Client: Which surface does this minibinder cover on its target, a secreted protein from Saccharothrix?

The target sequence is: MPPVDAECYVCSSASGERLHLWLKALPGGGVWAWLAESALPAVEFTREESDRLLTLWADLRRMLHAGESSDQLRCVVVTEVDSRQRTVLVYGLQEGFITYWRVGEPRDPVLLDLNAMDELIEAWTDVRT

The starting binder is: MDEELREVIEALREAAKLLRRRRGSSSDLRVEVIIMSADGSDKYYLVTFSDGKVRVRKRRRRR

Backbone model:
């Protein structure tokens, strides 16, 4: 069940499944994020971590807009302070789209074209304001 | 090897198999790993998966 005060960003998996990313503001500018279709628990990002994610996404979006692709994946590891849970996020850049996958997830990554990346960045930014 | 990175590499091993399937199996899989720290002292690594082997190279912070 999504929390009452969370906002939903709708996106698609690589197989075309409709996905629901729920976002909630945390004190101090952090972000709570939960993918409803995931068996994995929500992740809490500090303000600093969420800023660094936005920087990564802006970089990937710029490369996507330029028509670039890459054989090199990017993996971001975030460790929650209280729970010590480790979140491992993997991003790929292919011609026309970015793939996003959280390690431990069912095996169908999120698929983001340029418009979807813009919407994600906007949603993430809006939650933090 | 940093224990934190070792755990990440173990987690990535299964993911790498799946992701290589989508990209074809003939090339090395290179992963830039960024281990974020709450204090901003991020650690950067380049991890290469090739033919059952894993190579790790520590990277300096990007500028």
């Amino acid at each position: 069940m999504p929390p009452v005060d969370a906002e939903c960003y709708v996106c698609s998996s690589a197989s075309g499944e409709r996905l629901h990313l729920w976002l909630k503001a945390l004190p101090g500018g952090g972000v709570w994020a939960w993918l409803a279709e995931s068996a994995l628990p929500a992740v809490e990002f500090t303000r600093e971590e969420s800023d660094r994610l936005l920087t990564l996404w802006a970089d990937l979006r710029r490369m996507l807009h330029a028509g670039e692709s890459s054989d090199q994946l990017r993996c971001v590891v975030v460790t929650e302070v209280d729970s010590r849970q480790r979140t491992v996020l993997v991003y790929g850049l292919q011609e026309g789209f970015i793939t996003y996958w959280r390690v431990g997830e069912p095996r169908d990554p999120v698929l983001l074209d340029l418009n979807a990346m813009d919407e994600l960045i906007e949603a993430w930014t809006d939650v933090r304001t | 090897m940093d224990e934190e990175l070792r755990e990440v590499i173990e987690a990535l091993r299964e993911a790498a198999k799946l992701l290589r399937r989508r990209r074809g199996s003939s090339s090395d899989l290179r992963v830039e790993v960024i281990i974020m720290s709450a204090d901003g002292s991020d650690k950067y690594y380049l991890v290469t998966f090739s033919d059952g082997k894993v190579r790790v190279r520590k990277r300096r912070r990007r500028r």

Consultant: It covers the edge and one face of a β-sheet, plus part of a neighbouring helix. The binder's first strand pairs with the backbone of target L73, C75 and V77. Its helix lies across the sheet, reaching target R86 and W101, and the loop after its first strand meets target E49 and R52. All structures here are computed, and each effect reflects a model's assessment of the predicted interface, with nothing measured.

Client: The first trial is G40→E, at a binder loop glycine that only grazes target R52. What happens?

Consultant: It is predicted to be neutral, so the starting design remains the incumbent, the best so far. The glutamate finds no lasting partner, which suggests that simply placing an acid near R52 is not enough.

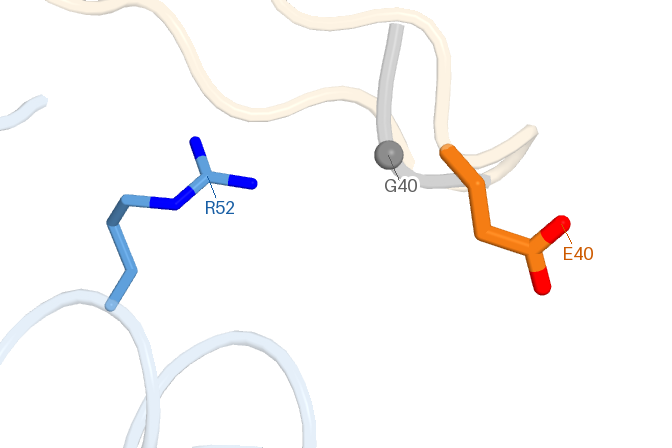
G40→E beside target R52, with the old residue in gray, the new one in orange and the target in blue. Each close-up shows one of several predicted models, with close polar atoms joined by dashes; only those that persist from model to model count as bonds in the text.

Client: What about I34→W? This binder strand residue makes backbone hydrogen bonds with target C75 and V77.

Consultant: The variant is a better predicted binder and becomes the incumbent. Tryptophan keeps the backbone pairing and also rests against target R52. Aromatic rings make good partners for arginine, which probably explains the gain.

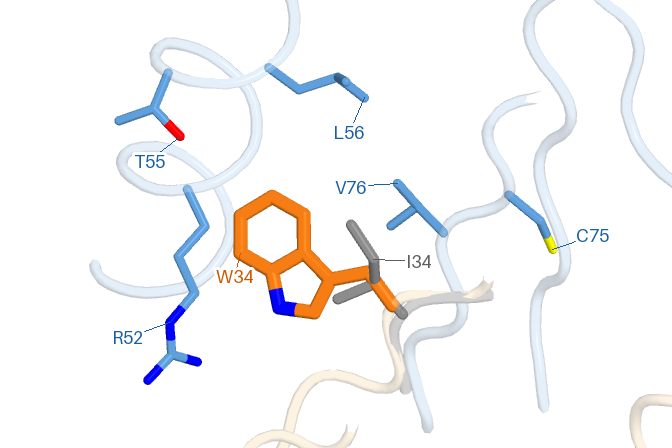
I34→W with target R52, T55, L56, C75 and V76.

Client: Binder R30 touches target Q72 and pairs with the backbone of L73. How does R30→D fare?

Consultant: It comes out level in the prediction and is not kept. Aspartate preserves both contacts, while binder R23 picks up target D71. Charge seems to matter little at position 30, perhaps because the pairing uses the backbone.

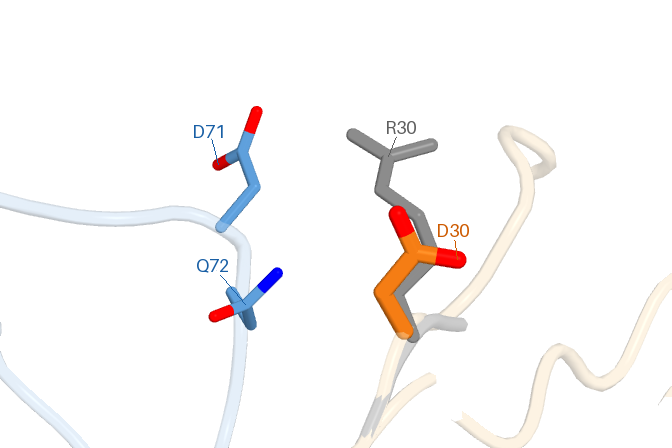
R30→D near target D71 and Q72.

Client: Next is L12→M + M36→V + G40→D. Binder L12 touches target C75, and G40 skims target R52. Binder M36 nestles among target E49, R52, L53, V76 and V78 while pairing with V77.

Consultant: This is a far poorer predicted binder. It cannot be placed reliably on the target, so there are no new contacts to interpret. A short, branched valine may fill the methionine's site badly, but any of the mutations could be responsible.

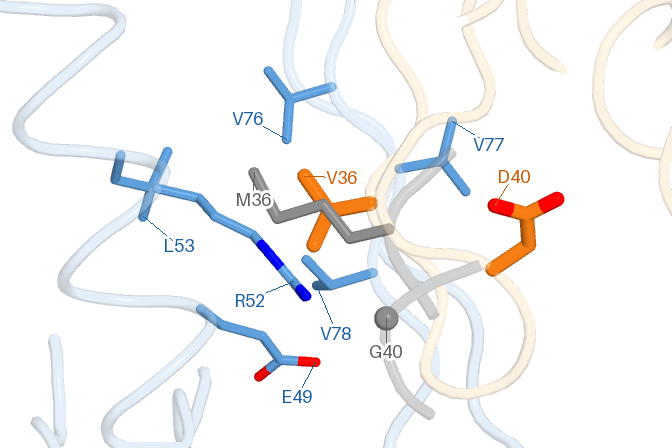
M36→V and G40→D laid onto the earlier design's pose, near target E49, R52, V76 and V78.

Client: And L19→W + E32→N? On the binder helix, L19 touches target W101. On the strand, E32 meets target Q72, forms a salt bridge with R74 and pairs with L73 and C75.

Consultant: The pair outperforms the incumbent in silico and is carried forward. W19 spreads over target L73, V90, T99, W101 and P109, with a hydrogen bond to T99. Binder E14 and L18 now reach target W101, and L18 also meets P109, though binder R22 loses a salt bridge to target D108. N32 keeps the strand pairing and trades its salt bridge for a hydrogen bond to target Q72. Covering that largely hydrophobic patch with a broad ring is a plausible cause, but neither mutation is tested alone.

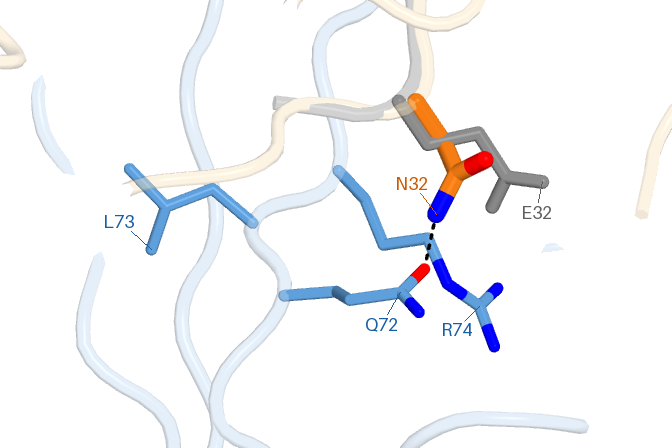
E32→N with target Q72, L73 and R74.

Client: What does R22→Q + R62→K do? Binder R22 only brushes target S13, Q94, T99 and L111, while R62 forms a salt bridge with target D59.

Consultant: It is predicted to bind worse. Neither new side chain holds a contact, binder E14 and L18 leave target W101, and W19 leaves target V90. The lost salt bridge may contribute, since lysine keeps the charge without arginine's reach, but so may the looser helix.

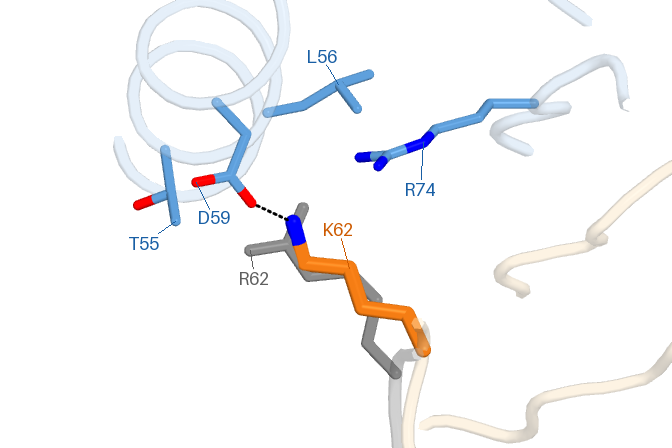
R62→K with target T55, L56, D59 and R74.

Client: Then comes L12→F + R30→Y + M36→F. The old residues sit against target C75, against Q72, and in the site between R52 and V76, respectively.

Consultant: This comes out far behind in the prediction. F12 adds target L73 and V90, while Y30 and F36 keep their predecessors' partners. However, binder E14 and L18 lose target W101, and L18 loses P109. The extra bulk may shift the helix, though no single ring can be blamed.

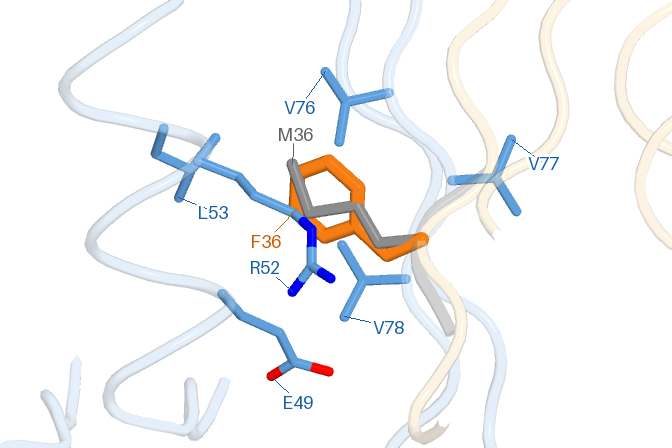
M36→F among target E49, R52, L53, V76 and V78.

Client: How about V8→M + R22→M? Binder V8 rests on target V77, and R22 has only its glancing contacts.

Consultant: The combination underperforms in silico. M22 reaches target P109, but M8 scarcely meets V77. A compact valine may fit position 8 better, although the two effects are not separated.

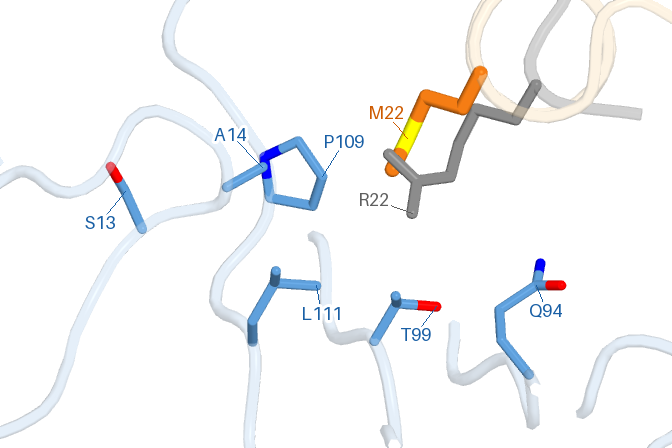
R22→M near target Q94, T99, P109 and L111.

Client: In the binder loop, D42 forms a salt bridge with target R52. What is the effect of D42→E?

Consultant: It is predicted to be deleterious. The salt bridge survives, so the contacts do not explain the result. Possibly the loop accommodates the longer side chain less well.

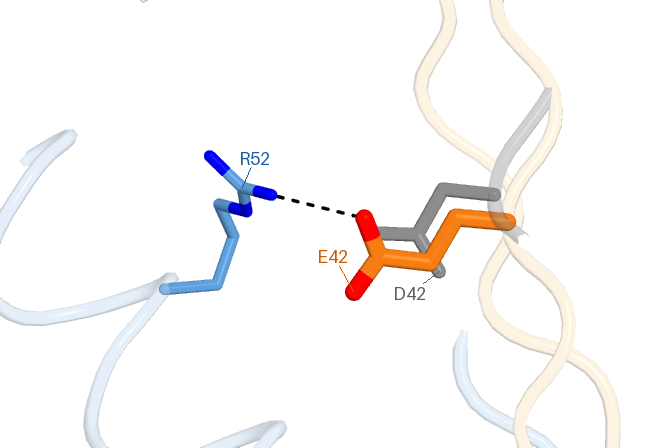
D42→E beside target R52.

Client: And R23→E, where the binder helix lightly touches target D71?

Consultant: That gives a poorer predicted binder. E23 makes a hydrogen bond to target Q94, but binder W19 loses target V90, W101 and P109. The new polar contact apparently fails to make up for the hydrophobic ones, and an acid may also be unwelcome near D71.

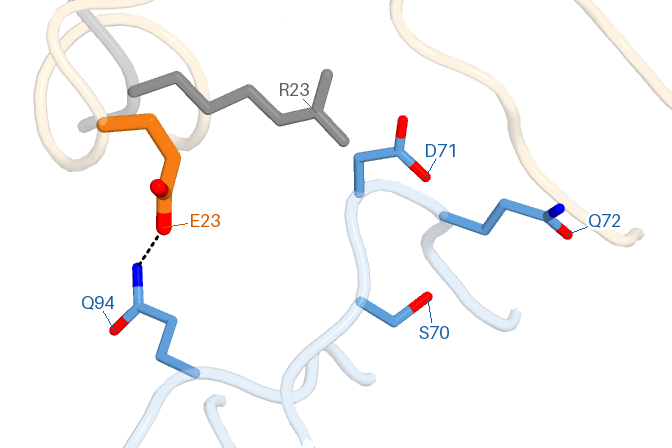
R23→E with target S70, D71, Q72 and Q94.

Client: Binder E14 lies against target W101. What follows from E14→K?

Consultant: It comes out behind in the prediction. Lysine makes no stable contact, binder L18 loses target W101 and P109, and W19 loses target V90. The charge reversal seems to unsettle packing further along the helix.

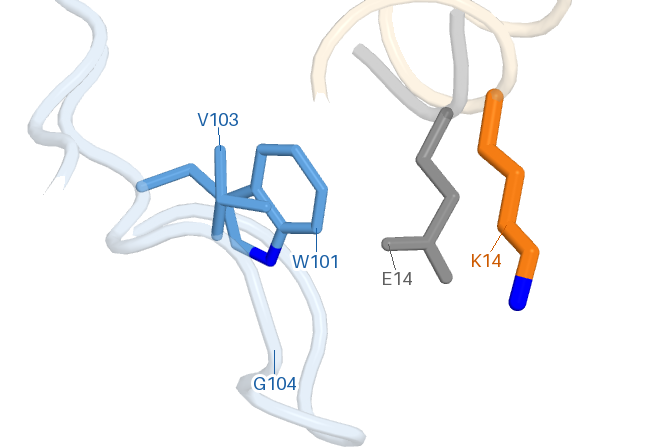
E14→K near target W101, V103 and G104.

Client: What about R30→L + W34→T? Both belong to the binder's pairing strand, with R30 against target Q72 and W34 against target R52.

Consultant: The variant is predicted to bind worse. L30 keeps the arginine's contacts, whereas T34 retains the backbone pairing but gives up R52. Losing the ring is the likelier cause, given the earlier result for I34→W alone.

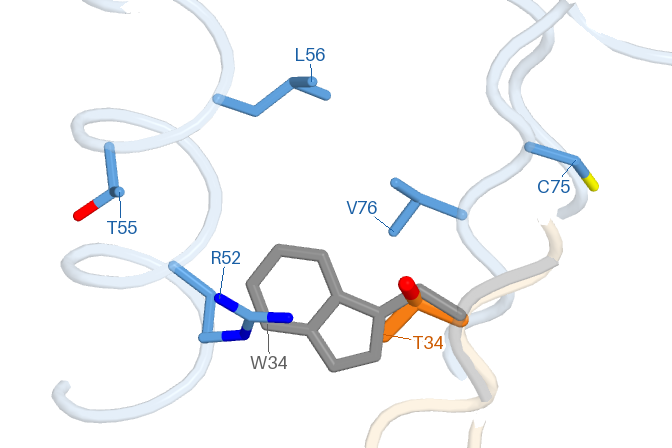
W34→T with target R52, T55, L56, C75 and V76.

Client: How does D42→P go, at the binder's salt bridge to target R52?

Consultant: It underperforms the incumbent in silico. Proline has no lasting contact, and binder M36 shifts from target E49, R52 and V76 toward E48, while W34 picks up target E49 and V76. Removing the charge and constraining the backbone probably rearranges the loop.

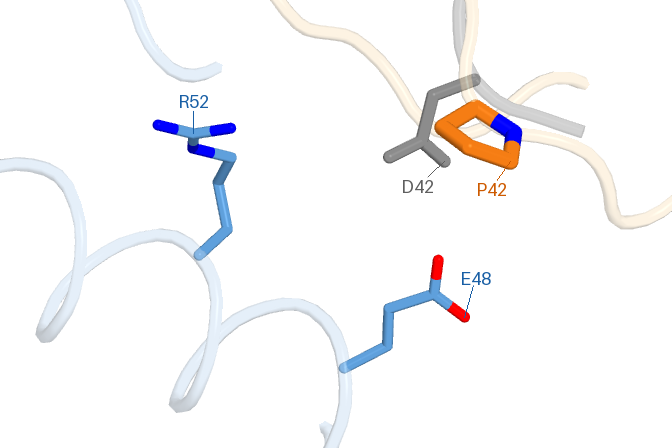
D42→P near target E48 and R52.

Client: Next is R22→M + R30→L + L46→D. Binder R22 skims the target around T99, R30 touches target Q72, and L46, on the second strand, has no regular target partner.

Consultant: This comes out ahead in the prediction and becomes the incumbent. M22 meets target P109, L30 keeps the existing contacts, and D46 stays off the interface. Binder N32 exchanges its hydrogen bond to target Q72 for contact with R74. Methionine may extend the helix's hydrophobic footprint, but R22→M and R30→L each appear in an earlier losing combination, so the credit remains unassigned.

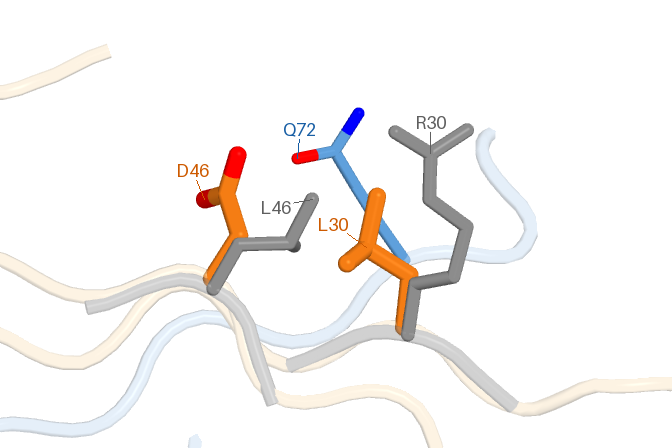
R30→L and L46→D, shown with target Q72.

Client: What of L18→Q + D42→E? Binder L18 covers target W101 and P109, and D42 lies against target R52 in a salt bridge.

Consultant: It is predicted to bind far worse. Q18 only grazes W101, and E42 holds no contact. Binder E14 also loses target W101, while W19 leaves target V90 and P109 and gains G92. Disturbing the helix and the loop together may account for the size of the drop.

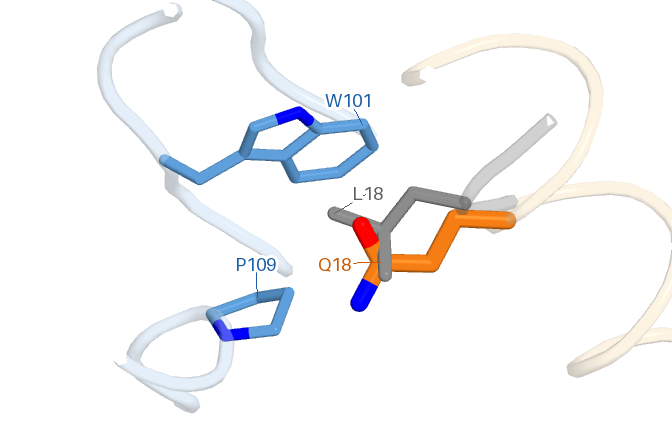
L18→Q with target W101 and P109.

Client: And M36→S alone? The binder methionine currently touches target E49, R52, V76 and V78 and pairs with V77.

Consultant: The mutation is predicted to be deleterious. Serine keeps the pairing and hydrogen bonds to target E49, but misses the rest of the site. Binder S37 and D42 lose their bonds to target R52, and R62 its bridge to target D59. Although binder W34 gains target E49 and V76, that apparently cannot replace a long, nonpolar side chain here.

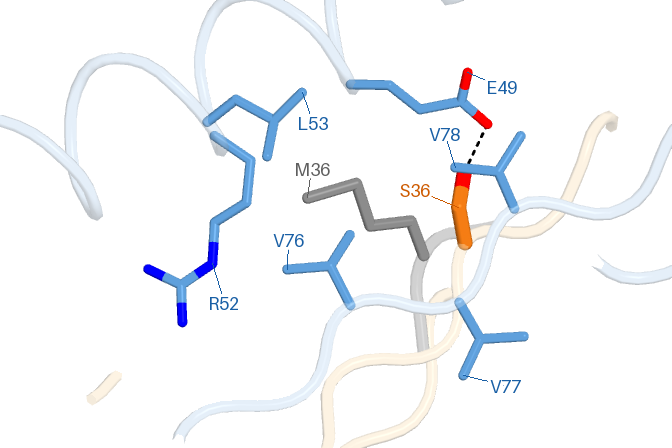
M36→S among target E49, R52, V76, V77 and V78.

Client: What happens with A11→D + A15→V + M36→S? Binder A11 brushes target V88 and V103, A15 sits on target V90 and W101, and M36 fills the site just described.

Consultant: This is a poorer predicted binder than the incumbent. D11 forms a salt bridge with target R86 and touches V103, V15 keeps alanine's partners, and S36 again bonds to target E49. Binder E14 loses target W101, and W19 moves from target V90 and P109 toward G92 and Q94. Since the serine is unfavorable by itself, the helix mutations are hard to judge.

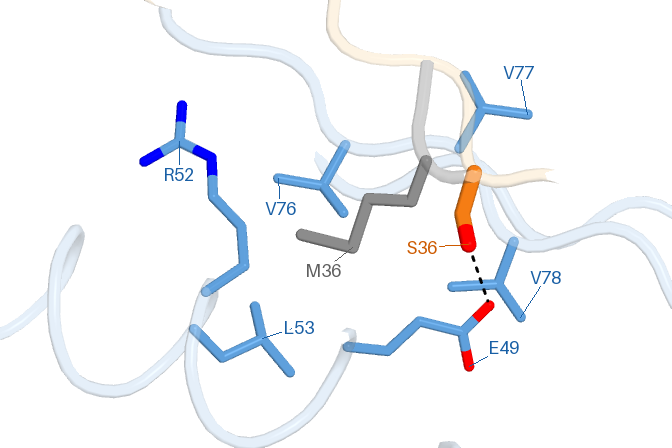
M36→S in the triple variant, with target E49, R52, V76 and V78.

Client: How does D42→E do alone on this incumbent, where the aspartate both touches and bridges to target R52?

Consultant: It comes out behind in the prediction. E42 loses R52, as does binder S37, and M36 leaves target V76 and V78 while gaining a backbone bond to T79. Aspartate's length seems to suit this loop. The drop is smaller than with L18→Q + D42→E, implying that L18→Q does additional harm in that pair.

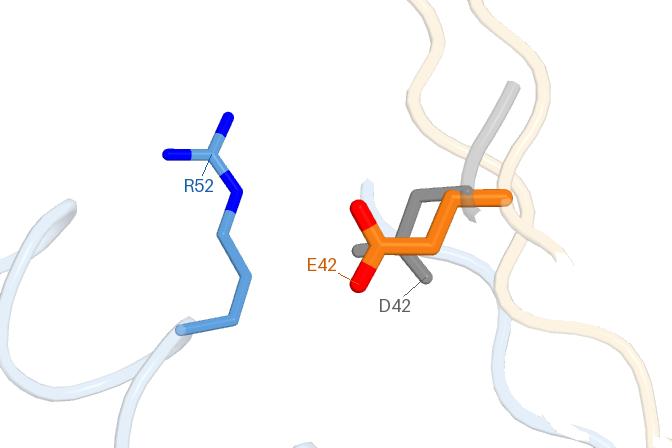
D42→E shown with target R52.

Client: And A11→D + M36→S? Again, binder A11 skims target V88 and V103, and M36 spans target E49, R52, V76 and V78.

Consultant: The pair underperforms in silico. D11 touches V103 without the R86 salt bridge, and S36 bonds to E49. Binder S37 and D42 lose their bonds to target R52, and E14 loses target W101. The aspartate appears unable to offset the missing methionine.

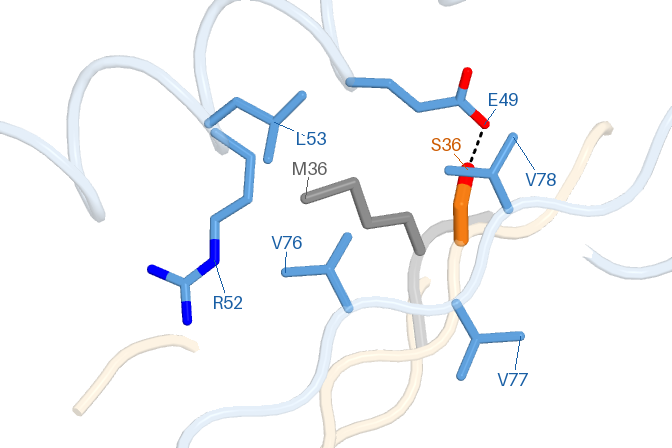
M36→S in the double variant, with target E49, R52, V76 and V78.

Client: Which design is best overall?

Consultant: The one carrying L19→W + R22→M + R30→L + E32→N + I34→W + L46→D. It is a far better predicted binder than the start, and its interface is modelled with confidence.

Its sequence is: MDEELREVIEALREAAKLWRRMRGSSSDLLVNVWIMSADGSDKYYDVTFSDGKVRVRKRRRRR

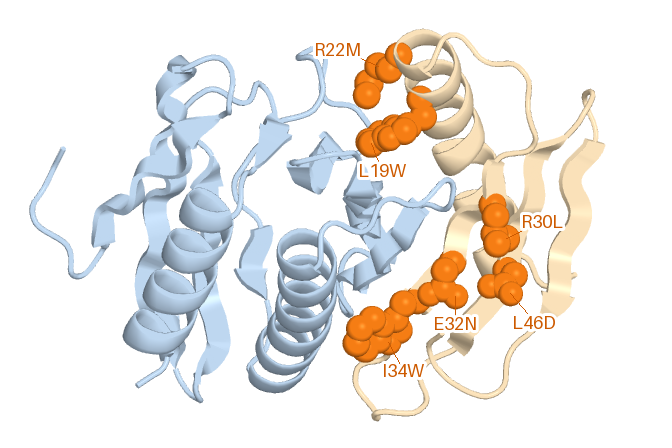
The whole final complex, with the target in pale blue, the binder in pale orange and side chains that differ from the start as orange spheres.

Client: So what does this target want from a binder?

Consultant: The predictions favor a strand whose positions 30, 32, 34 and 36 pair with the backbone of target L73, C75 and V77. Around target R52, they favor tryptophan at binder position 34, a long, flexible methionine at 36 and a short, acidic aspartate at 42. Each of those three preferences is supported by single mutations.

On the binder helix, they favor hydrophobic coverage of target V90, W101 and P109 by L18 and W19, with M22 alongside, though this evidence comes from combined mutations. Binder E14 and R23 are best left without charge reversal, and V8 and R62 seem worth keeping. Positions 30 and 40 each tolerate an acid.

The predictions argue against shrinking 34 or 36, putting glutamate or proline at 42, making 18 polar, or adding rings at 12, 30 and 36 together. A new hydrogen bond or salt bridge is not expected to help when it comes at the expense of packing around target R52 or W101.